# A nanobody against the UPF0235 protein VDG1235_2232

Target, the UPF0235 protein VDG1235_2232 from Verrucomicrobiota: MPSSPTSQHILSVKVLPNASRSEIAGWLEDGSLKIRIQSPPQDGKANKALIAFLAKETGVSKNQISIARGETSRQKLIAFERLSSSQWQRLPRP

Starting nanobody: DVQLQASGGGSVQAGGSLRLSCVASQNLYGVREVGWYRQVPGSQRERVALIAGPFTEYAGSVEGRFTISRDNAKNSIYLQMNNLKPEDSAVYYCRAEFRTAYWGQGTQVTVSS

This is the structural model for those sequences.
């Protein structure tokens, strides 16, 4: 399918801030990816750290990643733009 | 491989309702996303609705009229379509994405004025 706005990759995540290191901690039963973030939760710091972490894990630049829903919640919907199939597959599976 | 079987399409007059069903051949634990897409001949397939984790998202053209839901015990995904319009006429495909995407075979919805 050629790229269209509906071909963006969408990922539900549960963020656990104040971790000793940033890491993927598994999958929840609802399909959300559980991610520990080495950052305080306040003032958007965890959000910036989350985007940086996801960019590193997938190999994309930060400007390809946005928080579509849940900006002020630990439960977030993440959108990736222009993500190749191989980049998408770099995220681990449960 | 995951198999998805879509059903529930049909012909209905404008203003009517239909409920689409999609049964998966295995449970949907760990699924990253489930959704419904639609396609009119000659056009690209468009996303209509999705569930990802606790989130539900809709195309603007169907928001307020369509409701996606799932029943994990029945390995099923549903699309309740209310107040149907002729522009909703399309083949509707269910989709489930684990590591890769799996698609249903489609079910035709035809809305006459």
């Amino acid at each position: 399918m050629p790229s269209s706005p509906t071909s963006q990759h969408i990922l539900s995540v549960k963020v656990l801030p104040n971790a000793s290191r940033s890491e993927i901690a598994g999958w929840l039963e609802d399909g959300s990816l559980k991610i520990r973030i080495q950052s305080p939760p306040q003032d958007g710091k965890a959000n910036k750290a989350l985007i940086a972490f996801l960019a590193k894990e997938t190999g994309v630049s930060k400007n390809q990643i946005s928080i579509a829903r849940g900006e002020t919640s630990r439960q977030k919907l993440i959108a990736f733009e222009r993500l190749s199939s191989s980049q998408w597959q770099r995220l681990p599976r449960p | 491989d995951v198999q998805l079987q879509a059903s529930g399409g049909g012909s209905v007059q404008a203003g009517g309702s239909l409920r689409l069903s999609c049964v998966a051949s295995q449970n949907l634990y760990g699924v990253r996303e489930v959704g419904w897409y639609r396609q009119v001949p000659g056009s690209q397939r468009e996303r209509v609705a999705l569930i990802a984790g606790p989130f539900t998202e809709y195309a603007g053209s169907v928001e307020g009229r369509f409701t996606i839901s799932r029943d994990n015990a029945k390995n099923s995904i549903y699309l309740q379509m209310n107040n149907l319009k002729p522009e909703d006429s399309a083949v509707y495909y269910c989709r489930a994405e684990f590591r890769t995407a799996y698609w249903g075979q489609g079910t035709q919805v035809t809305v006459s004025s």

Both chains are numbered sequentially, without an antibody numbering scheme. The structures and outcomes below came from computational prediction, and no binding was measured.

The site combined strands, a helix and the target's C-terminal loop. From the nanobody's CDR2, Pro54, Phe55 and Glu57 lay across a strand surface formed by target Arg69, Gln75, Lys76 and Leu77. Arg32 of CDR1 reached target Trp27, Trp88 and the backbone of Leu91. In CDR3, Glu97 and Arg99 met the target's helical Trp88 and Gln89 and its loop residue Arg93.

Each candidate was built from and compared with the reference, the best design up to that point.

## 1. Proline 54 to glycine

Changing proline 54 to glycine in CDR2 gave a large predicted loss. Proline had rested against target Gln75, whereas glycine only grazed it and its neighbours. Farther away, binder Arg32 lost its hydrogen bond to the backbone of target Leu91. Removing the ring probably cost both contact surface and loop rigidity.

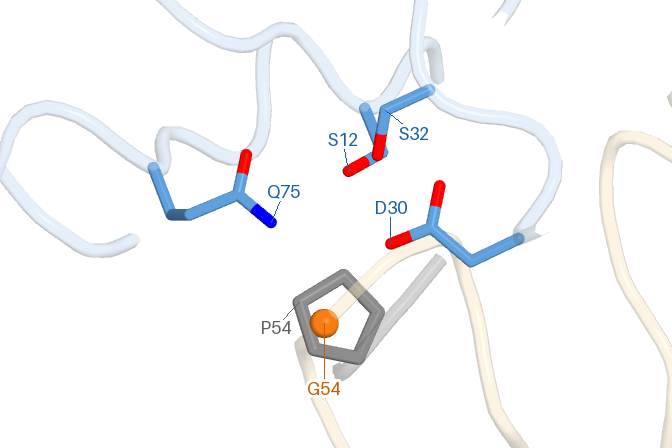
Proline 54 to glycine beside target Ser12, Asp30, Ser32 and Gln75, with the old side chain gray, the new one orange and target residues blue. Throughout, dashed lines are the polar contacts of just the one model drawn; the text follows the consensus of the predictions, so the two can differ.

## 2. Glycine 30 to serine

Mutating glycine 30 to serine in CDR1 was predicted to be severely damaging. Glycine had made only glancing contact with target Glu29, Gly31 and Pro94, yet with serine the nanobody could not be placed reliably. Those faint contacts did not explain so large an effect.

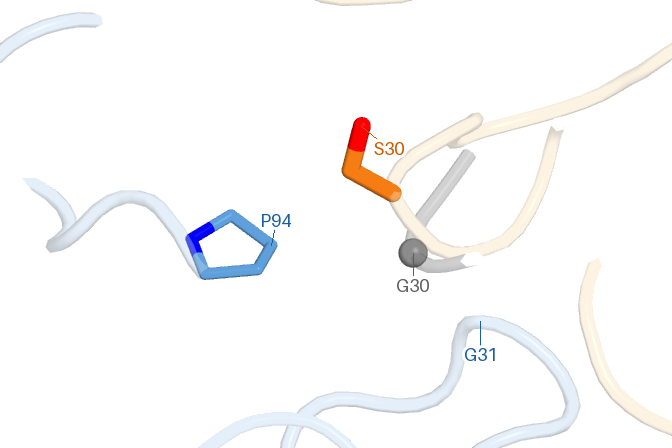
Glycine 30 to serine, with target Gly31 and Pro94.

## 3. Arginine 99 to lysine

The CDR3 mutation of arginine 99 to lysine was predicted to be tolerated. Both side chains lay along target Gln89 and Arg93. Lysine avoided the close approach of positive charges at Arg93, but this brought no evident benefit, and the starting design remained the reference.

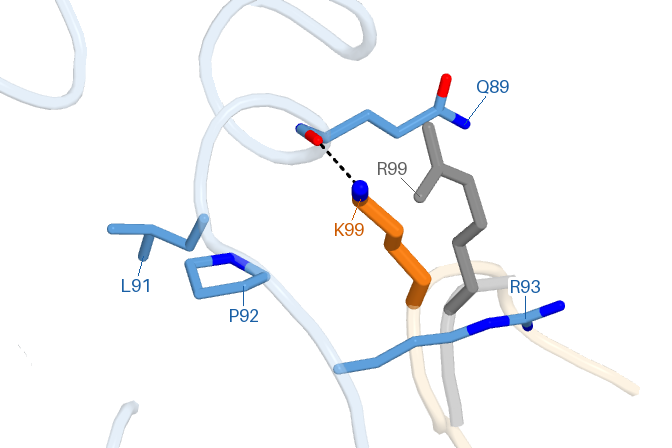
Arginine 99 to lysine, with target Gln89, Leu91, Pro92 and Arg93.

## 4. Glutamate 57 to leucine

Computed binding went up on changing glutamate 57 to leucine in CDR2. Glutamate had touched target Arg69 and Leu77 and formed a salt bridge with the arginine. Leucine gave up the bridge but stayed against both residues. An exposed ion pair often barely repays the cost of shedding water, and a nonpolar side chain probably better suited Leu77 and the aliphatic stem of Arg69. This candidate became the reference.

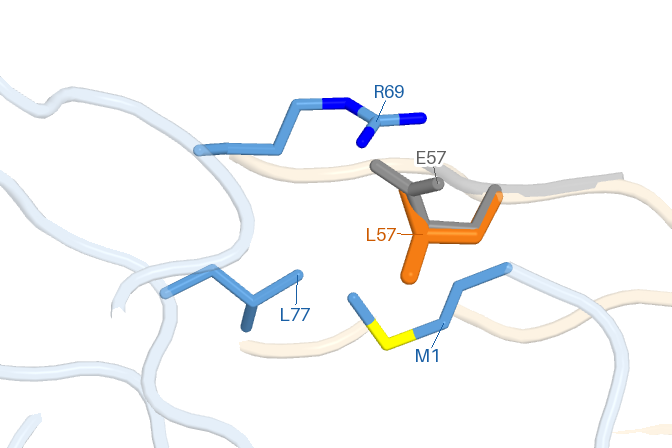
Glutamate 57 to leucine, with target Arg69 and Leu77.

## 5. Phenylalanine 55 to alanine

A large predicted loss followed the mutation of phenylalanine 55 to alanine in CDR2. Phenylalanine had spanned target Ser12, Arg69, Gln75, Lys76 and Leu77, and without it no dependable binding arrangement emerged. A methyl group presumably could not fill the space the ring had occupied on these strands.

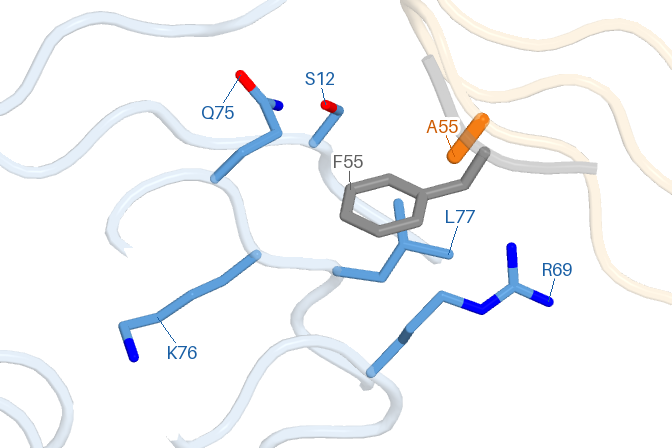
Phenylalanine 55 to alanine, with target Ser12, Arg69, Gln75, Lys76 and Leu77.

## 6. Leucine 57 to glutamate, arginine 99 to serine and alanine 101 to glycine

This candidate changed leucine 57 to glutamate in CDR2, and arginine 99 to serine and alanine 101 to glycine in CDR3; computed binding went down. Glutamate restored the salt bridge with target Arg69, and serine hydrogen-bonded to target Arg93 where arginine had leaned on it. Position 101 had no persistent contact in either form. Binder Arg47 and Thr100 also gained hydrogen bonds, so added polar contacts did not guarantee improvement. The result agreed with the earlier preference for Leu57, although the CDR3 mutations may have contributed.

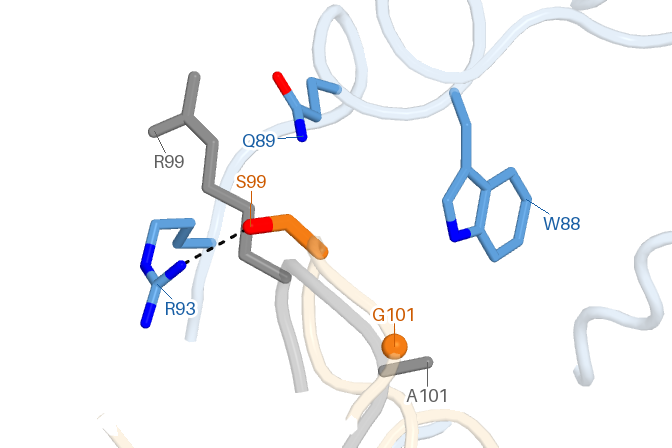
Arginine 99 to serine and alanine 101 to glycine, with target Trp88, Gln89 and Arg93.

## 7. Tyrosine 29 to phenylalanine

Changing tyrosine 29 to phenylalanine in CDR1 left computed binding about level. Tyrosine had brushed target Glu29, and phenylalanine settled more fully against it. Neither the hydroxyl nor the closer fit seemed to matter much, and the mutation was not retained.

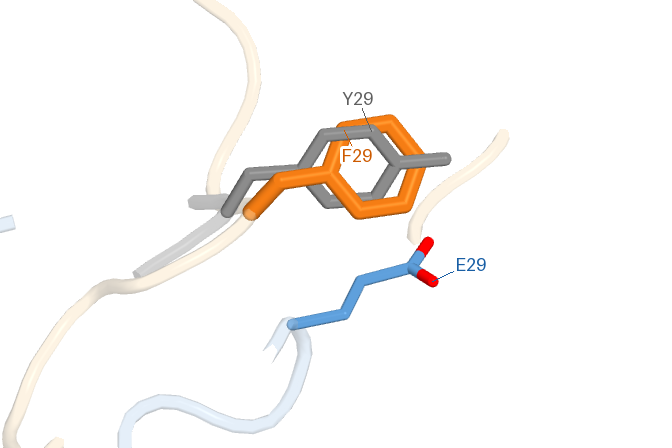
Tyrosine 29 to phenylalanine, with target Glu29.

## 8. Phenylalanine 98 to valine

The mutation of phenylalanine 98 to valine in CDR3 was predicted to be tolerated. The ring had only skimmed target Arg93, and valine made no lasting contact, while binder Arg47 came against target Pro5. This phenylalanine apparently offered the interface little. The reference was unchanged.

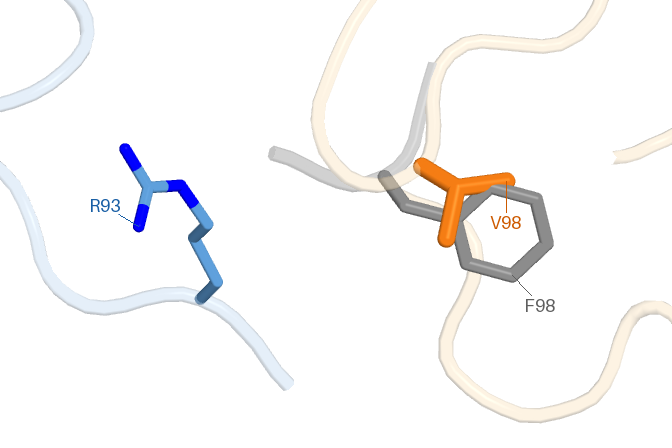
Phenylalanine 98 to valine, with target Arg93.

## 9. Glycine 30 to valine, proline 54 to tyrosine and glutamate 97 to serine

Mutations in each CDR, glycine 30 to valine, proline 54 to tyrosine and glutamate 97 to serine, together produced a large predicted loss. In the reference, Gly30 had formed a main-chain hydrogen bond with target Glu29, Pro54 had lain against target Gln75, and Glu97 had hydrogen-bonded to target Trp88. The candidate had no credible docked position, so the damage could not be traced to any one mutation.

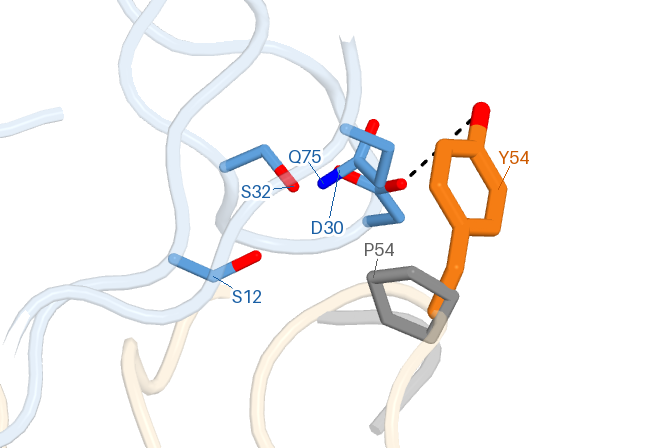
Proline 54 to tyrosine, with target Ser12, Asp30, Ser32 and Gln75.

## 10. Phenylalanine 55 to serine

Changing phenylalanine 55 to serine in CDR2 was predicted to be damaging. Of the ring's broad footprint, serine kept only target Leu77. The nanobody shifted: its Arg47 and Leu50 met target Ile10, and its Thr56 backbone bonded to target Arg69, but its Leu57 left Leu77. The new contacts apparently made up only partly for the ring.

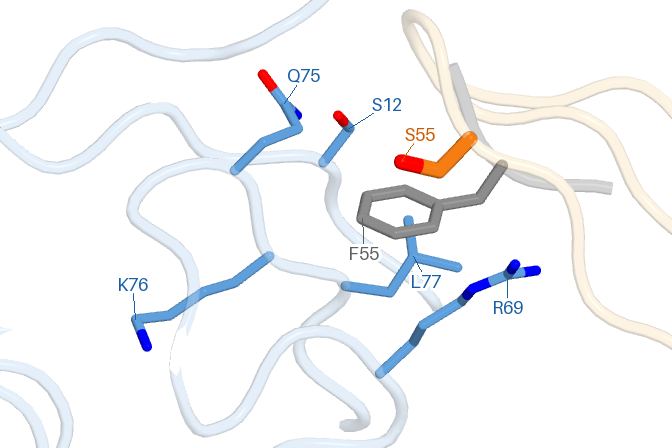
Phenylalanine 55 to serine, with target Ser12, Arg69, Gln75, Lys76 and Leu77.

## 11. Arginine 32 to serine

Changing arginine 32 to serine in CDR1 was predicted to be advantageous. Arginine had lain against target Trp27 and Trp88 and hydrogen-bonded to the backbone of Leu91 and Pro92. Serine kept only Trp27. However, binder Arg99 now bonded to the Leu91 backbone, and the backbone of binder Thr56 to target Arg69. The smaller residue may have let neighbouring loops settle while sparing the cost of confining a long, charged side chain. This candidate, carrying Ser32 and Leu57, became the reference.

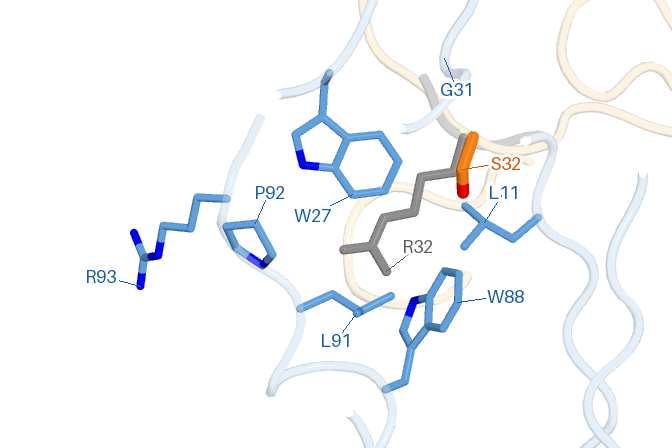
Arginine 32 to serine, with target Trp27, Trp88, Leu91 and Pro92.

## 12. Tyrosine 29 to histidine

Neither a predicted gain nor a loss came from mutating tyrosine 29 to histidine in CDR1. Histidine kept tyrosine's contact with target Glu29 and added a hydrogen bond to it, while the bond from binder Thr56 to target Arg69 disappeared. The position seemed indifferent among the rings tried, and tyrosine stayed.

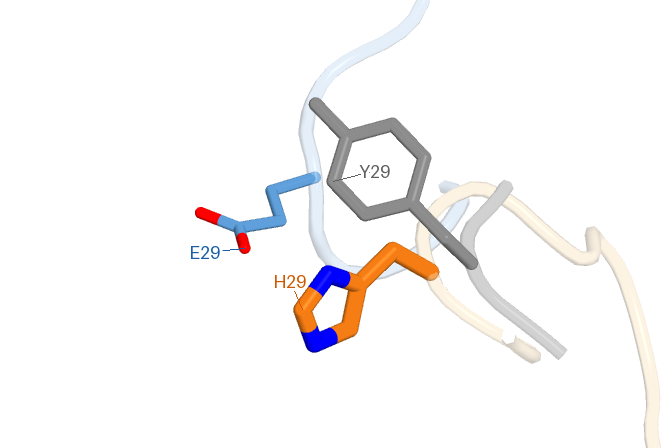
Tyrosine 29 to histidine, with target Glu29.

## 13. Serine 32 to lysine, alanine 52 to asparagine and phenylalanine 55 to serine

With serine 32 to lysine in CDR1, and alanine 52 to asparagine and phenylalanine 55 to serine in CDR2, computed binding went down sharply. Ser32 had touched target Trp27, Ala52 had sat at the fringe of target Ile10, Ser12 and Leu77, and Phe55 had covered its strand patch. No trustworthy complex was obtained. Ser55 alone had been less harmful in the earlier reference, so the bulkier polar residues at 32 and 52 may have added to the damage.

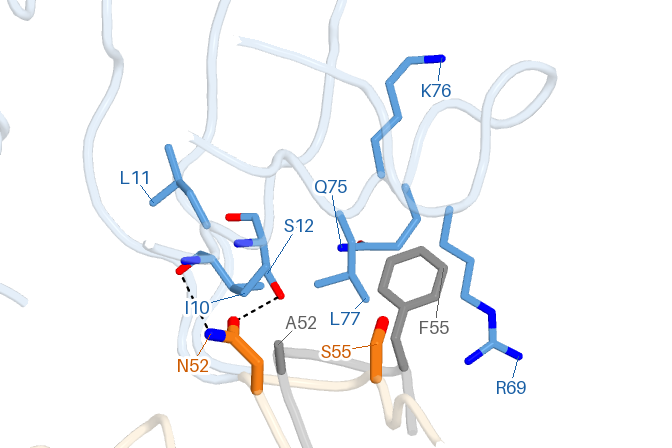
Phenylalanine 55 to serine and alanine 52 to asparagine, with target Ile10, Ser12, Arg69, Gln75 and Leu77.

## 14. Phenylalanine 55 to glycine

Mutating phenylalanine 55 to glycine in CDR2 was predicted to be highly damaging. Only a faint touch on target Leu77 survived from the ring's contacts. The nanobody moved, bringing its Glu33 and Leu57 to target Ile10 while its Tyr29 left target Glu29 and its Arg99 left target Gln89. Such distant effects suggested that the ring helped position the whole binder.

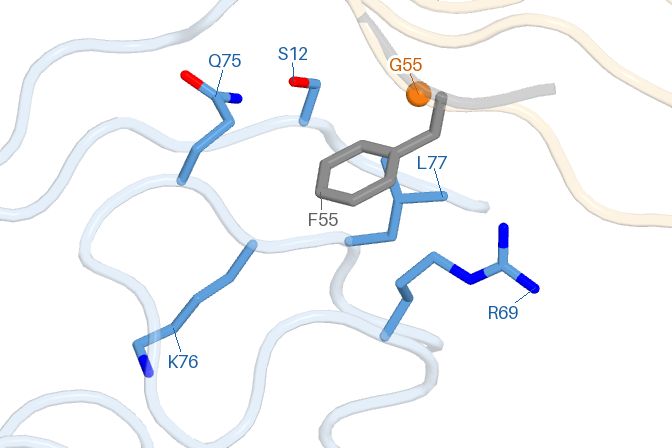
Phenylalanine 55 to glycine, with target Ser12, Arg69, Gln75, Lys76 and Leu77.

## 15. Glutamate 97 to tryptophan

Computed binding hardly moved on changing glutamate 97 to tryptophan in CDR3. Glutamate had touched and hydrogen-bonded to target Trp88. The indole lay against both Trp88 and target His9, and bonded to the histidine instead. Binder Ser32 also reached Trp88, while the Thr56 bond to target Arg69 was lost. These exchanges appeared to balance, and glutamate was kept.

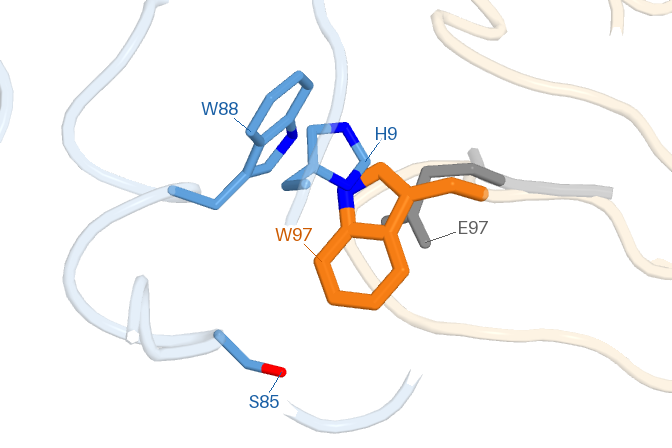
Glutamate 97 to tryptophan, with target His9, Ser85 and Trp88.

## 16. Proline 54 to tyrosine

Made on its own, the CDR2 mutation of proline 54 to tyrosine brought a predicted loss. Tyrosine preserved the contact with target Gln75, but the backbone of binder Thr56 no longer bonded to target Arg69. That bond had also vanished in tolerated candidates, so it was an insufficient explanation. Since glycine had fared poorly too, proline's restraint on the loop seemed the likelier reason.

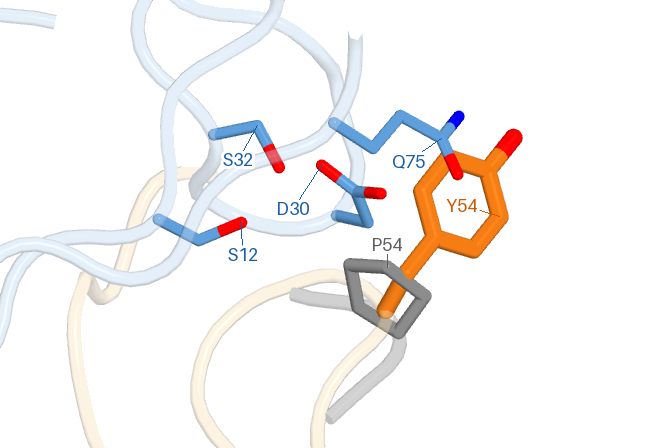
Proline 54 to tyrosine, with target Ser12, Asp30, Ser32 and Gln75.

## 17. Phenylalanine 55 to glutamate

Changing phenylalanine 55 to glutamate in CDR2 caused a large predicted loss. Glutamate formed a salt bridge with target Arg69 and still met Leu77, but gave up Ser12, Gln75 and Lys76. The nanobody shifted, with its Glu33 and Arg47 engaging target Ile10 and its Arg99 releasing the backbone of target Leu91. As at position 57, pairing with Arg69 appeared to be worth less than nonpolar coverage.

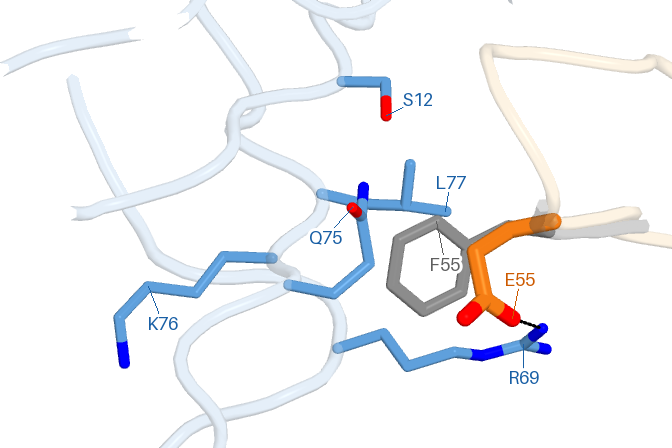
Phenylalanine 55 to glutamate, with target Ser12, Arg69, Gln75, Lys76 and Leu77.

## 18. Glycine 30 to tyrosine, leucine 50 to valine and arginine 99 to glutamine

Combining glycine 30 to tyrosine in CDR1, leucine 50 to valine in CDR2 and arginine 99 to glutamine in CDR3 gave a predicted gain. Where glycine had hardly engaged the target, tyrosine lay against its Trp27, Leu28, Glu29 and Pro94 and made a main-chain hydrogen bond with Glu29. Valine reached target Ile10, whereas leucine had held no regular contact.

Glutamine made less contact with target Gln89 than arginine had, but kept its own backbone's bond to that residue and the bond to the backbone of target Leu91. It also lay along target Arg93 without a like charge. Added nonpolar contact and reduced repulsion were both plausible causes, but none of the mutations was tested alone. All three were carried forward.

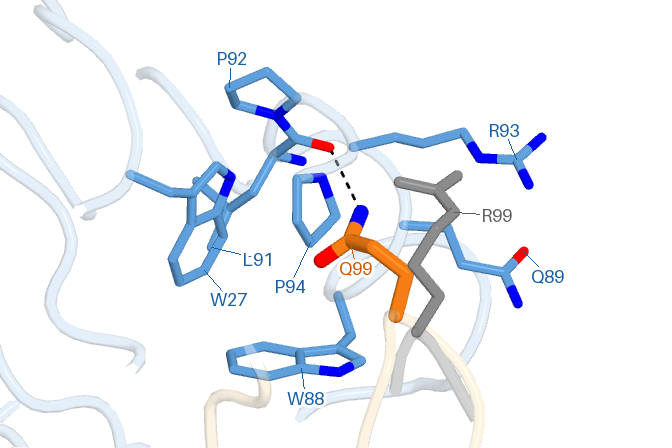
Arginine 99 to glutamine, with target Gln89, Leu91 and Arg93.

## What the target favored

Candidate 18 was the best design overall. With Tyr30, Ser32, Val50, Leu57 and Gln99, it had a confidently modelled interface and a large predicted gain over the start.

Final nanobody: DVQLQASGGGSVQAGGSLRLSCVASQNLYYVSEVGWYRQVPGSQRERVAVIAGPFTLYAGSVEGRFTISRDNAKNSIYLQMNNLKPEDSAVYYCRAEFQTAYWGQGTQVTVSS

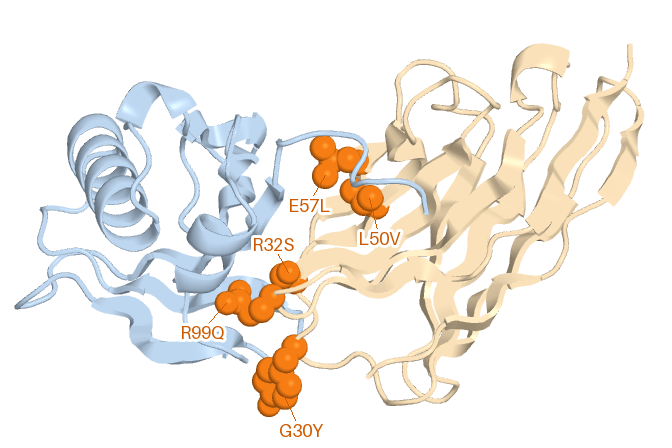
The final complex, with the target pale blue, the nanobody pale orange and side chains that differ from the start as orange spheres.

The predictions favored an interface anchored by CDR2: a rigid proline at 54 against target Gln75, a broad aromatic ring at 55 across the strands from Ser12 to Arg69 and Leu77, and a nonpolar leucine at 57 beside it. In CDR1, they preferred a small serine to arginine at 32, next to target Trp27. Supported only as a group were tyrosine at 30 against the target's Trp27 to Glu29 stretch and Pro94, valine at 50 against target Ile10, and neutral glutamine at 99 beside target Arg93. Binder positions 29, 97 and 98 accepted the substitutions tried singly, without benefit.

The changes to avoid, by these predictions, were replacing Pro54, shrinking Phe55, putting serine at 30, and trading nonpolar contact at 55 or 57 for a salt bridge to target Arg69.